Designing a minibinder against a chloramphenicol phosphotransferase-like protein

This site on the chloramphenicol phosphotransferase-like protein from Actinomycetes mixes hydrophobic side chains with charges of both signs, and much of it lies in loops. A binder has to cover the nonpolar surface without stranding the charged and backbone groups nearby, which give up water when buried.

Target sequence: MGEGAADGVRREPCEAARRRRCSERAGRRVVVDGAGFGGNPFRAWSRCLYCGAVMTQVIVLNGGSSSGKSGIARCLQAVLPDPWLALGTDTLVDAMPASMQTSDGGIEFAPDGEVSVGPEFRTLEAAWIEGIAAMARAGARVIVDEVFLGGAESQRRWQKALGDLGDLGVLWVGVRCDAAIAAGREVARGDRTIGMAASQADLVHEGVVYDLEVDTAHAESMECARTIAVHVR

The starting design is a minibinder of 82 residues in two helices: PSEAEVRRLYREYMKEWEKAQKEMYKLSRKVLKAAEKKLEKVSDPAKREDVHVKEFLANHALEKKYQPRFRKAEEKFLRALS

The two are predicted to dock like this:
């Protein structure tokens, strides 16, 4: 069968036009021609354009604990045509030795208690991030359910590890929920992780650059997932 | 079971569920207050992030501790309906 008229070349002017229209909506055409010239090529809108221009290998969902990220991840697994692993901060914590998981549900902020999580925790965290990057390089499609407790600094650690993906892209998704609504959901749902939703509503987003954001205060998990899926190649 | 009996069983279920939730909530608020107190004395961004990580770990552990109680209350209710 020759590469034929059905080949991607002759059909794909329409596909390329759709990609370019998506880039134009994000301001890509205006910035792409000058992006590497007078500015940082990794600006937020450029990452959104890169997501639209390359195959998506990793979807990072960042938001507070009660923002609805796990529900969105499950819905993404259901609506996306290929299988996606869903791995989160809870996955890492649950894999750690019990001594590192803070027994008795109690945090020991003893008078001389350490505020540091220690070098061993940070070593395992770094290895986990690198391991996910390795899974992606090996061809795994991964949804990362994260809580960027260091804001932009947390994102930079991920960006460093995922920067080796080559032609494979990362879709950065902010999952927001109004602090008052998130707190109400904790009480109403009964699966509340008490106190974290209100304190983390803005913290985890500080300085973080996204390709898109979704708002679980005004949309159900499936609706949010379908919005994200439109941006997944 | 009658509609009235289902409503009665559901109220018993919710009472058990709410009792467990109140206990977990009180502990989680202690975690929050402890974290806030530490943050008042910590200005280094890396140390502040570590406080938030410890708060996260504590609340995750609380959720795991109470999950069996929520599950048990639900299972009891569902069994009573069958």
């Amino acid at each position: 069968m020759g590469e034929g008229a059905a080949d991607g070349v002759r059909r794909e002017p329409c596909e390329a036009a759709r990609r370019r229209r998506c880039s134009e909506r994000a301001g890509r055409r205006v910035v792409v021609d000058g992006a590497g010239f007078g500015g940082n090529p990794f600006r937020a809108w450029s990452r959104c354009l890169y997501c639209g221009a390359v195959m998506t290998q990793v979807i990072v969902l960042n938001g507070g604990s009660s923002s609805g990220k796990s529900g969105i991840a499950r819905c993404l697994q259901a609506v996306l045509p290929d299988p996606w692993l869903a791995l989160g901060t809870d996955t890492l914590v649950d894999a750690m030795p019990a001594s590192m998981q803070t027994s008795d549900g109690g945090i020991e902020f003893a008078p001389d208690g350490e505020v540091s999580v220690g070098p061993e925790f940070r070593t395992l965290e770094a290895a986990w991030i690198e391991g996910i990057a390795a899974m992606a390089r090996a061809g795994a499609r991964v949804i990362v359910d994260e809580v960027f407790l260091g804001g932009a600094e947390s994102q930079r650690r991920w960006q460093k590890a995922l920067g080796d993906l080559g032609d494979l892209g990362v879709l950065w998704v902010g999952v927001r929920c109004d602090a008052a609504i998130a707190a109400g959901r904790e009480v109403a749902r009964g699966d509340r992780t008490i106190g974290m939703a209100a304190s983390q509503a803005d913290l985890v987003h500080e300085g973080v650059v996204y390709d898109l954001e979704v708002d679980t205060a005004h949309a159900e998990s499936m609706e949010c997932a379908r919005t994200i899926a439109v941006h997944v190649r | 079971p009658s509609e009235a009996e289902v409503r009665r069983l559901y109220r018993e279920y919710m009472k058990e569920w709410e009792k467990a939730q109140k206990e977990m909530y009180k502990l989680s608020r202690k975690v929050l207050k402890a974290a806030e107190k530490k943050l008042e004395k910590v200005s280094d961004p890396a140390k502040r992030e570590d406080v938030h990580v410890k708060e996260f770990l504590a609340n995750h552990a609380l959720e795991k501790k109470y999950q069996p109680r929520f599950r048990k209350a639900e299972e009891k209710f569902l069994r009573a309906l069958s």

All structures and binding outcomes here are computed predictions, and none has been checked by experiment. Each variant is made from the template, meaning the best design so far, and compared with it. Changes always refer to the binder, and target residues are marked as such.

R29Y, in helix 1, leaves predicted binding essentially unchanged. The arginine has no lasting partner, whereas the tyrosine rests against target R192. An aromatic ring can pair well with arginine, but this contact brings no clear benefit, and the starting design remains the template.

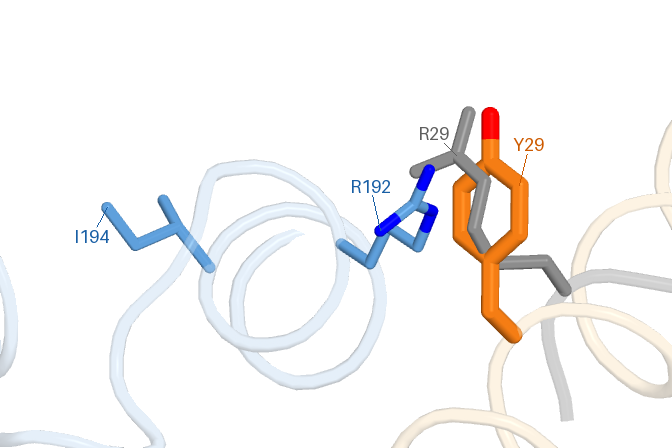
R29Y near target R192 and I194, with the old side chain in gray, the new one in orange and target residues in blue. These views use one predicted model apiece and draw its polar contacts as dashes; a bond that most other predictions lack is treated as absent in the text.

Combining K47L, E49R, D50T and K54Y in helix 2 greatly reduces predicted binding. In the template, E49 forms salt bridges with target R122 and R157, D50 also pairs with target R122, and K54 lies along the target's E114 to V117 loop, which K47 only grazes. The variant cannot be placed reliably, so its contacts are unknown. Removing two acids and adding a positive charge beside two arginines is a plausible cause, though no single change can be blamed.

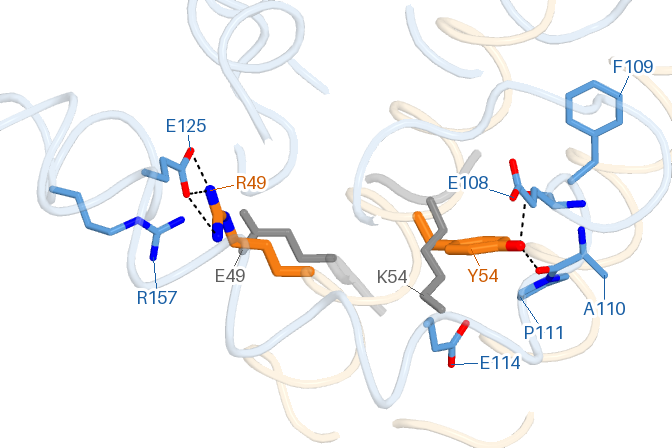
K54Y and E49R, with target residues including F109, E114, E125 and R157.

Predicted binding is also sharply reduced by Y25F and A34I in helix 1 with E49L and E55L in helix 2. Beforehand, A34 touches target F109, while Y25 and E55 make little or no contact. Again no dependable binding mode emerges. Leucine cannot reproduce the salt bridges of E49, which suggests that this acid matters, although three other changes accompany its loss.

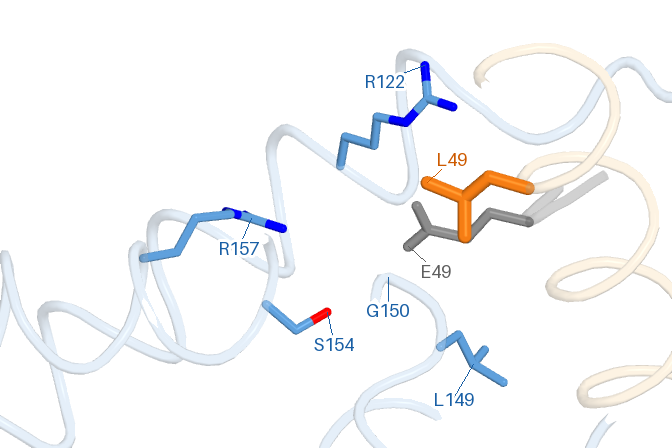
E49L among target R122, L149, G150, S154 and R157.

L57K, in helix 2, reduces predicted binding. Leucine sits against target V93 and F121. Lysine still reaches target F121 and hydrogen bonds to the backbone of target M100, but it gives up the valine contact, and binder H60 loses its hydrogen bond to target D90. This nonpolar patch appears to suit a branched hydrocarbon better than a charged chain.

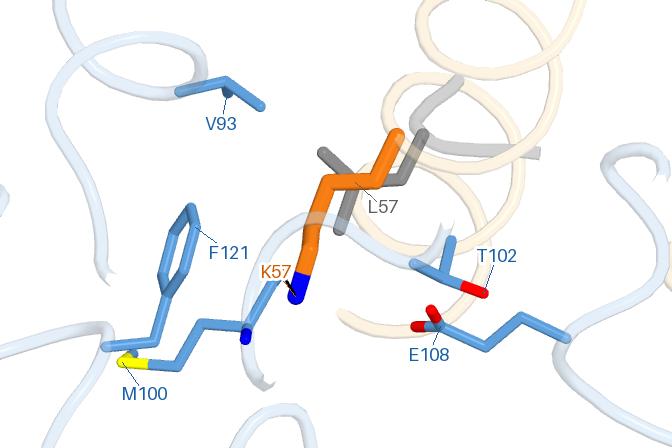
L57K beside target V93, M100 and F121.

With K54A in helix 2, predicted binding is improved. Lysine runs along target F109 and E114 to V117, hydrogen bonding to the loop backbone, while alanine touches only target F109. Binder K38 and D50 also lose hydrogen bonds to the target backbone. In exchange, binder Q21 bonds to the backbone of target G190, and binder M24 meets target D191 and R192. The smaller residue may let helix 1 settle against this second loop. K54A enters the template.

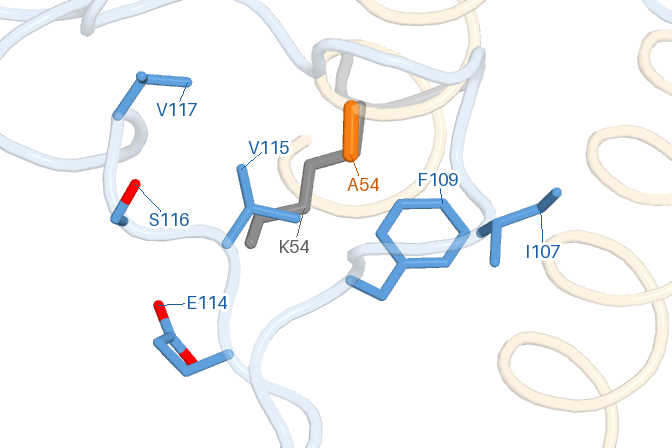
K54A with target I107, F109 and E114 to V117.

A58K, one helical turn further on, strongly reduces predicted binding. Alanine merely brushes target T102, whereas lysine contacts target I107 and V115 and bonds to the backbone of target P111 and G113. The binder shifts, however, and its Q21 and M24 lose their contacts with target G190 to R192. The local gains seem to come at the expense of the other side of the interface.

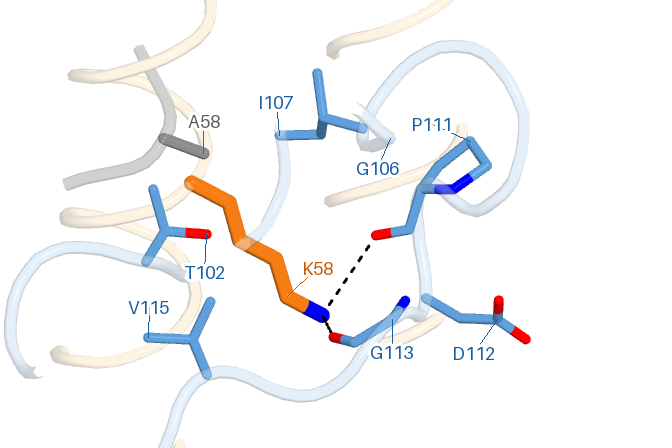
A58K near target T102, I107, P111, G113 and V115.

The variant with K38Y in helix 1 and E55Q, A61L and L62P in helix 2 has greatly reduced predicted binding. Y38 stays beside target G113 but lacks the lysine's hydrogen bond to that backbone. Q55 mostly withdraws from target M196, L61 finds no partner, and P62 loses the leucine's contact with target T193. The binder moves, separating its Y25 and S28 from target I194. Proline within a helix is a likely culprit, but it is not tested alone.

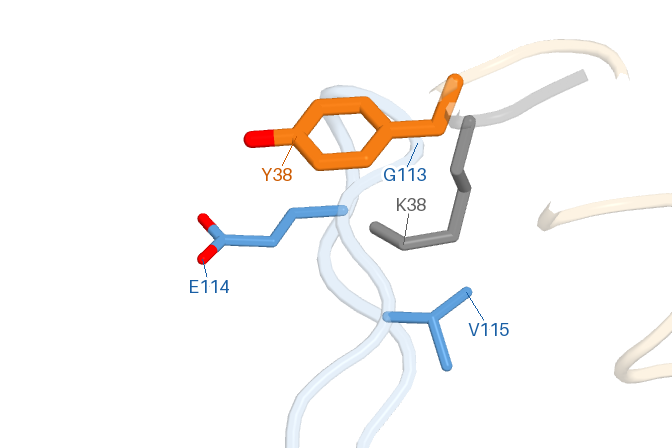
K38Y next to target G113, E114 and V115.

Together, E55F and H60R in helix 2 improve predicted binding. Glutamate at position 55 touches target M196, and phenylalanine covers both target G195 and M196, a sensible match for an uncharged surface. R60 trades the histidine's hydrogen bond to target D94 for a salt bridge with target D90, although it approaches the like charge of target R192. Binder N59 gains a hydrogen bond to target T193, while binder L57 leaves target V93. The credit cannot be divided, and both changes are kept.

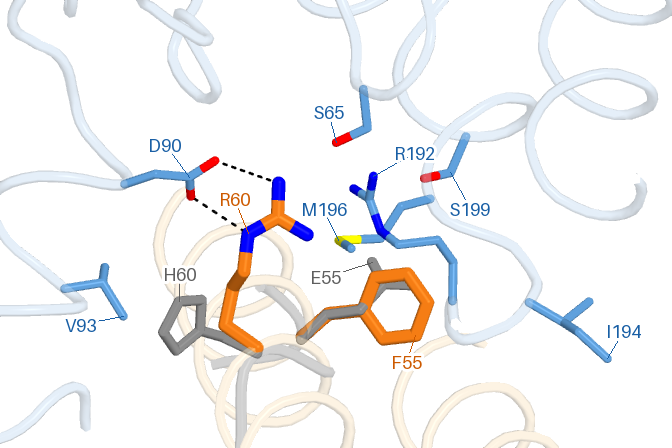
H60R and E55F, with target residues including D90, V93, R192 and M196.

W17F and A35F in helix 1, with A58K and L78E in helix 2, give improved predicted binding. At position 17 the contact moves from target D191 to G190. F35 reaches target S199, which alanine does not, K58 lies against target I107 and F109, and E78 stays clear of the target. Binder L57 also regains target V93. A58K is harmful alone in an earlier template, so either its effect depends on its surroundings or the other changes outweigh it. All four are carried forward.

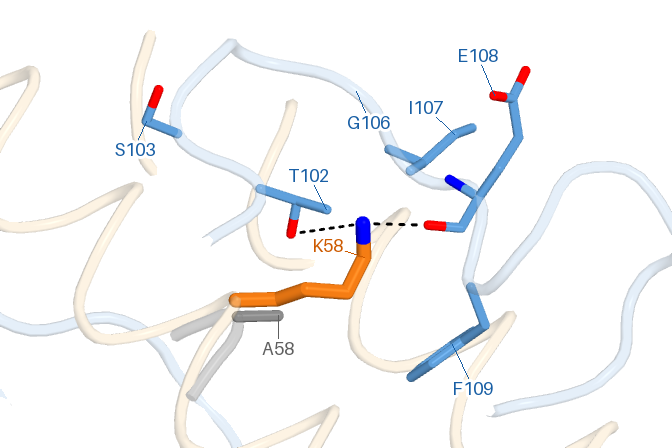
A58K near target S103, G106, I107 and F109.

Making K30I and A34L in helix 1 with E49D and D50Y in helix 2 reduces predicted binding by a wide margin. I30 gains target I107, and L34 keeps the contact with target F109. The shorter D49 pairs with target R122 but no longer with target R157, and Y50 exchanges a salt bridge for contacts with target E114, G118 and P119. The binder shifts, and helix 1 loses target G190 and D191. Weaker charge pairing may be what lets it slip.

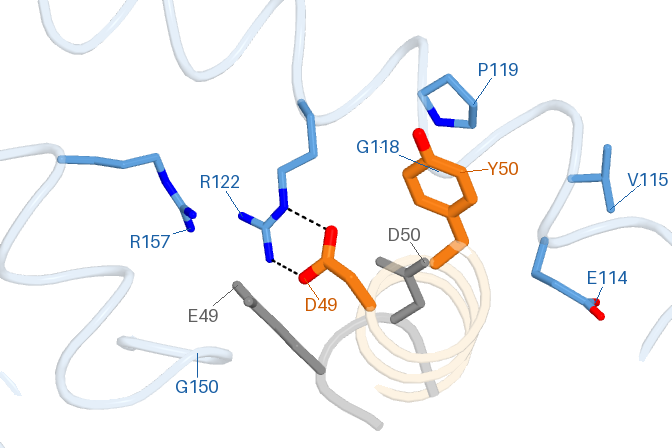
E49D and D50Y among target E114, P119, R122 and R157.

A large reduction in predicted binding follows L27Y in helix 1 with V53Y, F55I and K58N in helix 2. Position 27 remains out of contact. Y53 retains the valine's partners, target V117, F121 and L149, and adds a hydrogen bond to target E125. I55, however, loses target G195 and M196, and N58 swaps the contacts with target I107 and F109 for a bond to the backbone of target G106. Binder F35 also leaves target S199. The new polar contacts apparently do not make up for the lost packing.

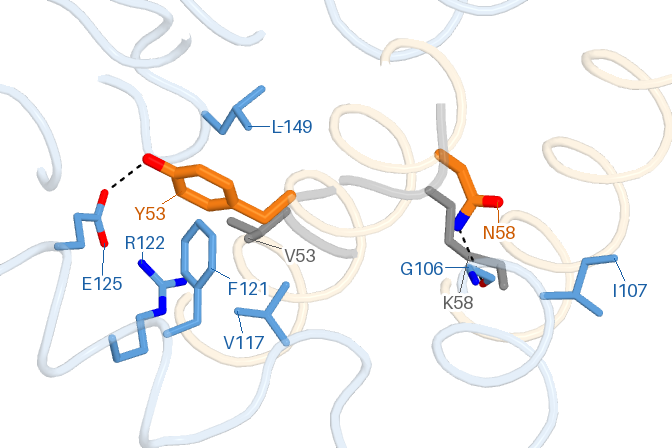
V53Y and K58N with target G106, I107, F121, E125 and L149.

S28L alone, in helix 1, greatly reduces predicted binding. Serine fits against target T193 and hydrogen bonds to the backbone of target I194. Leucine holds neither, the binder is displaced, and its F17, Q21 and M24 lose contacts with target G190 and D191. A close approach to this loop probably requires a small side chain, a hydroxyl, or both.

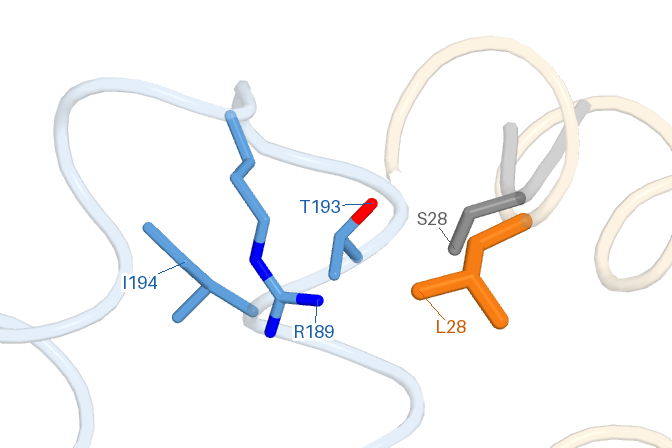
S28L beside target R189, T193 and I194.

Predicted binding is reduced by F17D and K30R in helix 1 with D50N and A61Q in helix 2. R30 gains a salt bridge with target E108, and Q61 makes firmer contact with target Q101. Against that, D17 loses the ring's contact with target G190, and N50 offers target R122 only a hydrogen bond in place of a salt bridge. Either loss could contribute.

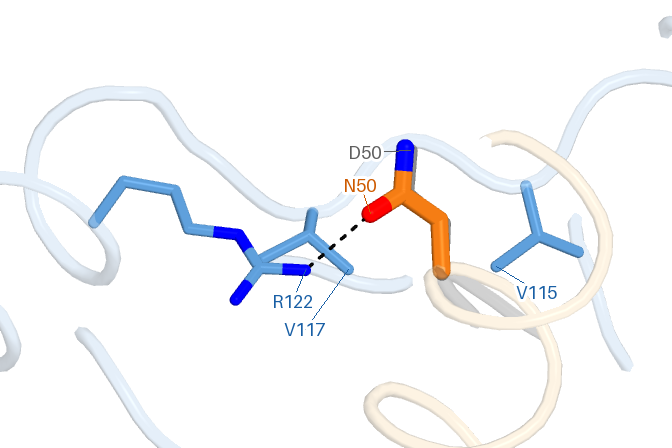
D50N near target V115, V117 and R122.

With F56Y in helix 2, predicted binding is about the same. Both rings contact target T89, L149 and M196, and tyrosine adds target V93 and a hydrogen bond to target D90. That bond may only repay the cost of taking the hydroxyl out of water. The template keeps phenylalanine.

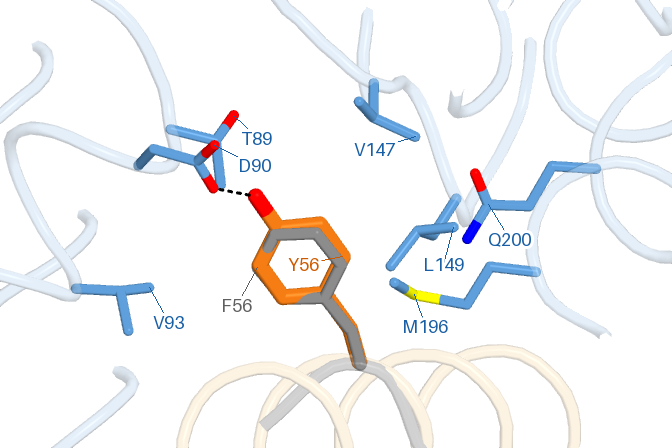
F56Y among target T89, D90, V93, L149 and M196.

F35A, which restores the starting residue in helix 1, reduces predicted binding. The contact with target S199 disappears, and a new one between binder R29 and target I194 does not compensate. This variant isolates one member of the earlier group of four changes and shows that F35 contributes in the modelled complex.

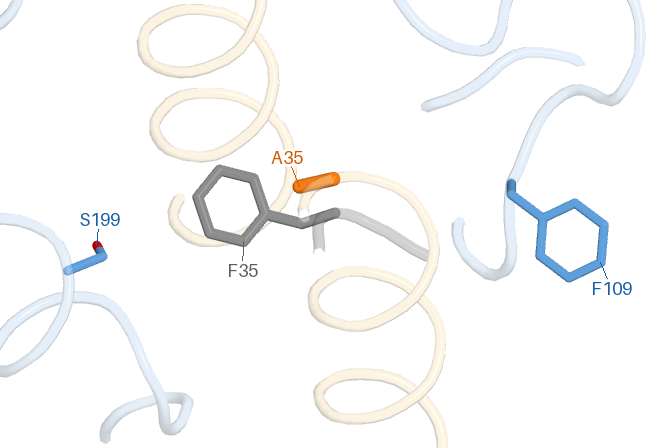
F35A with target F109 and S199.

M24E in helix 1, combined with A54L, F56L and Q67S in helix 2, leaves predicted binding much reduced. Methionine spans target D191 to T193, whereas glutamate holds only target R192, albeit with a salt bridge. L54 presses more closely on target F109 and V117, L56 keeps target T89 but loses target L149 and M196, and S67 gives up a marginal contact. The reduced coverage at positions 24 and 56 is a reasonable explanation, though added bulk at 54 may also count.

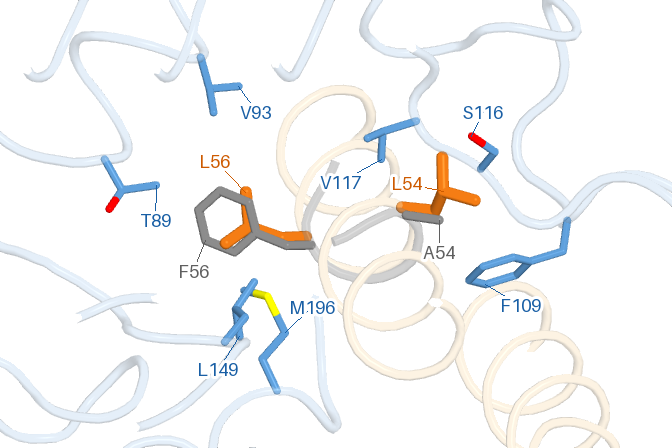
F56L and A54L near target T89, F109, V117, L149 and M196.

S28F and A34V in helix 1 with F55Y and F56M in helix 2 sharply reduce predicted binding. F28 loses the serine's hold on target T193 and I194, V34 leaves target F109, Y55 loses target G195, and M56 loses target M196. The binder shifts and sheds its contacts with target G190 and D191. The resemblance to S28L points to position 28, without clearing the other changes.

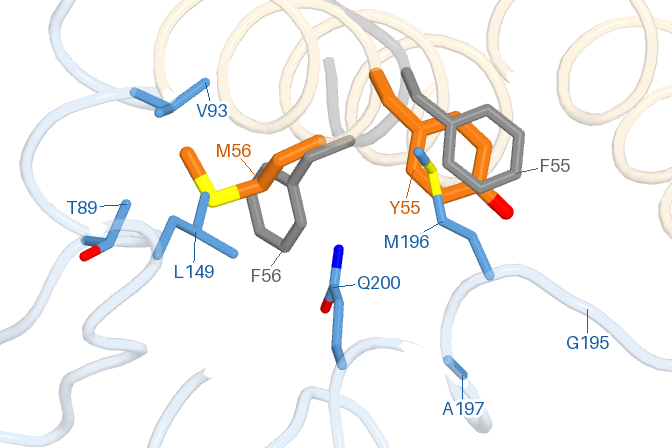
F56M and F55Y with target T89, L149, G195 and M196.

The best design overall carries W17F, A35F, K54A, E55F, A58K, H60R and L78E. Its predicted binding is greatly improved over the start, and its interface is modelled with confidence.

Final sequence: PSEAEVRRLYREYMKEFEKAQKEMYKLSRKVLKAFEKKLEKVSDPAKREDVHVAFFLKNRALEKKYQPRFRKAEEKFERALS

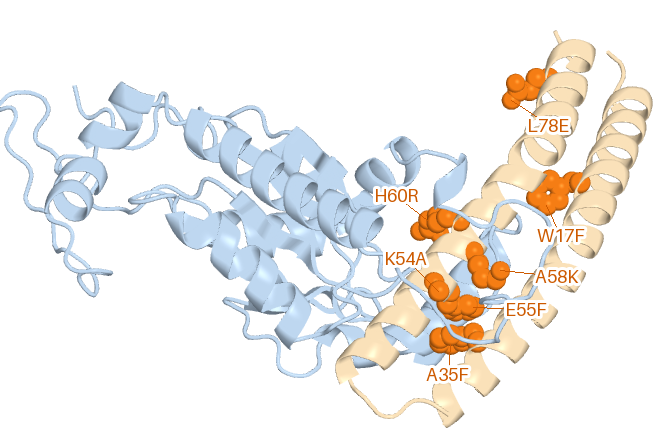
The whole final complex, with the target in pale blue, the binder in pale orange and side chains that differ from the start as orange spheres.

The predictions favor a binder that holds the target's G190 to G195 loop while covering the hydrophobic surface around target V93, F121 and L149. On helix 1, this means a small hydrogen-bonding residue at 28, supported along the loop by F17, Q21 and M24, and a large side chain such as phenylalanine at 35. On helix 2, it means nonpolar V53 and L57, a small residue at 54, and phenylalanine or tyrosine at 56. The favored charges are glutamate at 49 and aspartate at 50, facing the target's arginines, and arginine at 60, facing target D90. The evidence for these charges, as for F17, M24 and F55, comes from grouped changes, and K58 is accommodated in only one of the two settings tried.

The predictions disfavor bulk at 28, lysine at 57 and, less certainly, loss of the acidic pair, loss of the ring at 56 or proline within helix 2. Extra local contacts bring no predicted advantage when they come with helix 1 pulling away from target G190 and D191.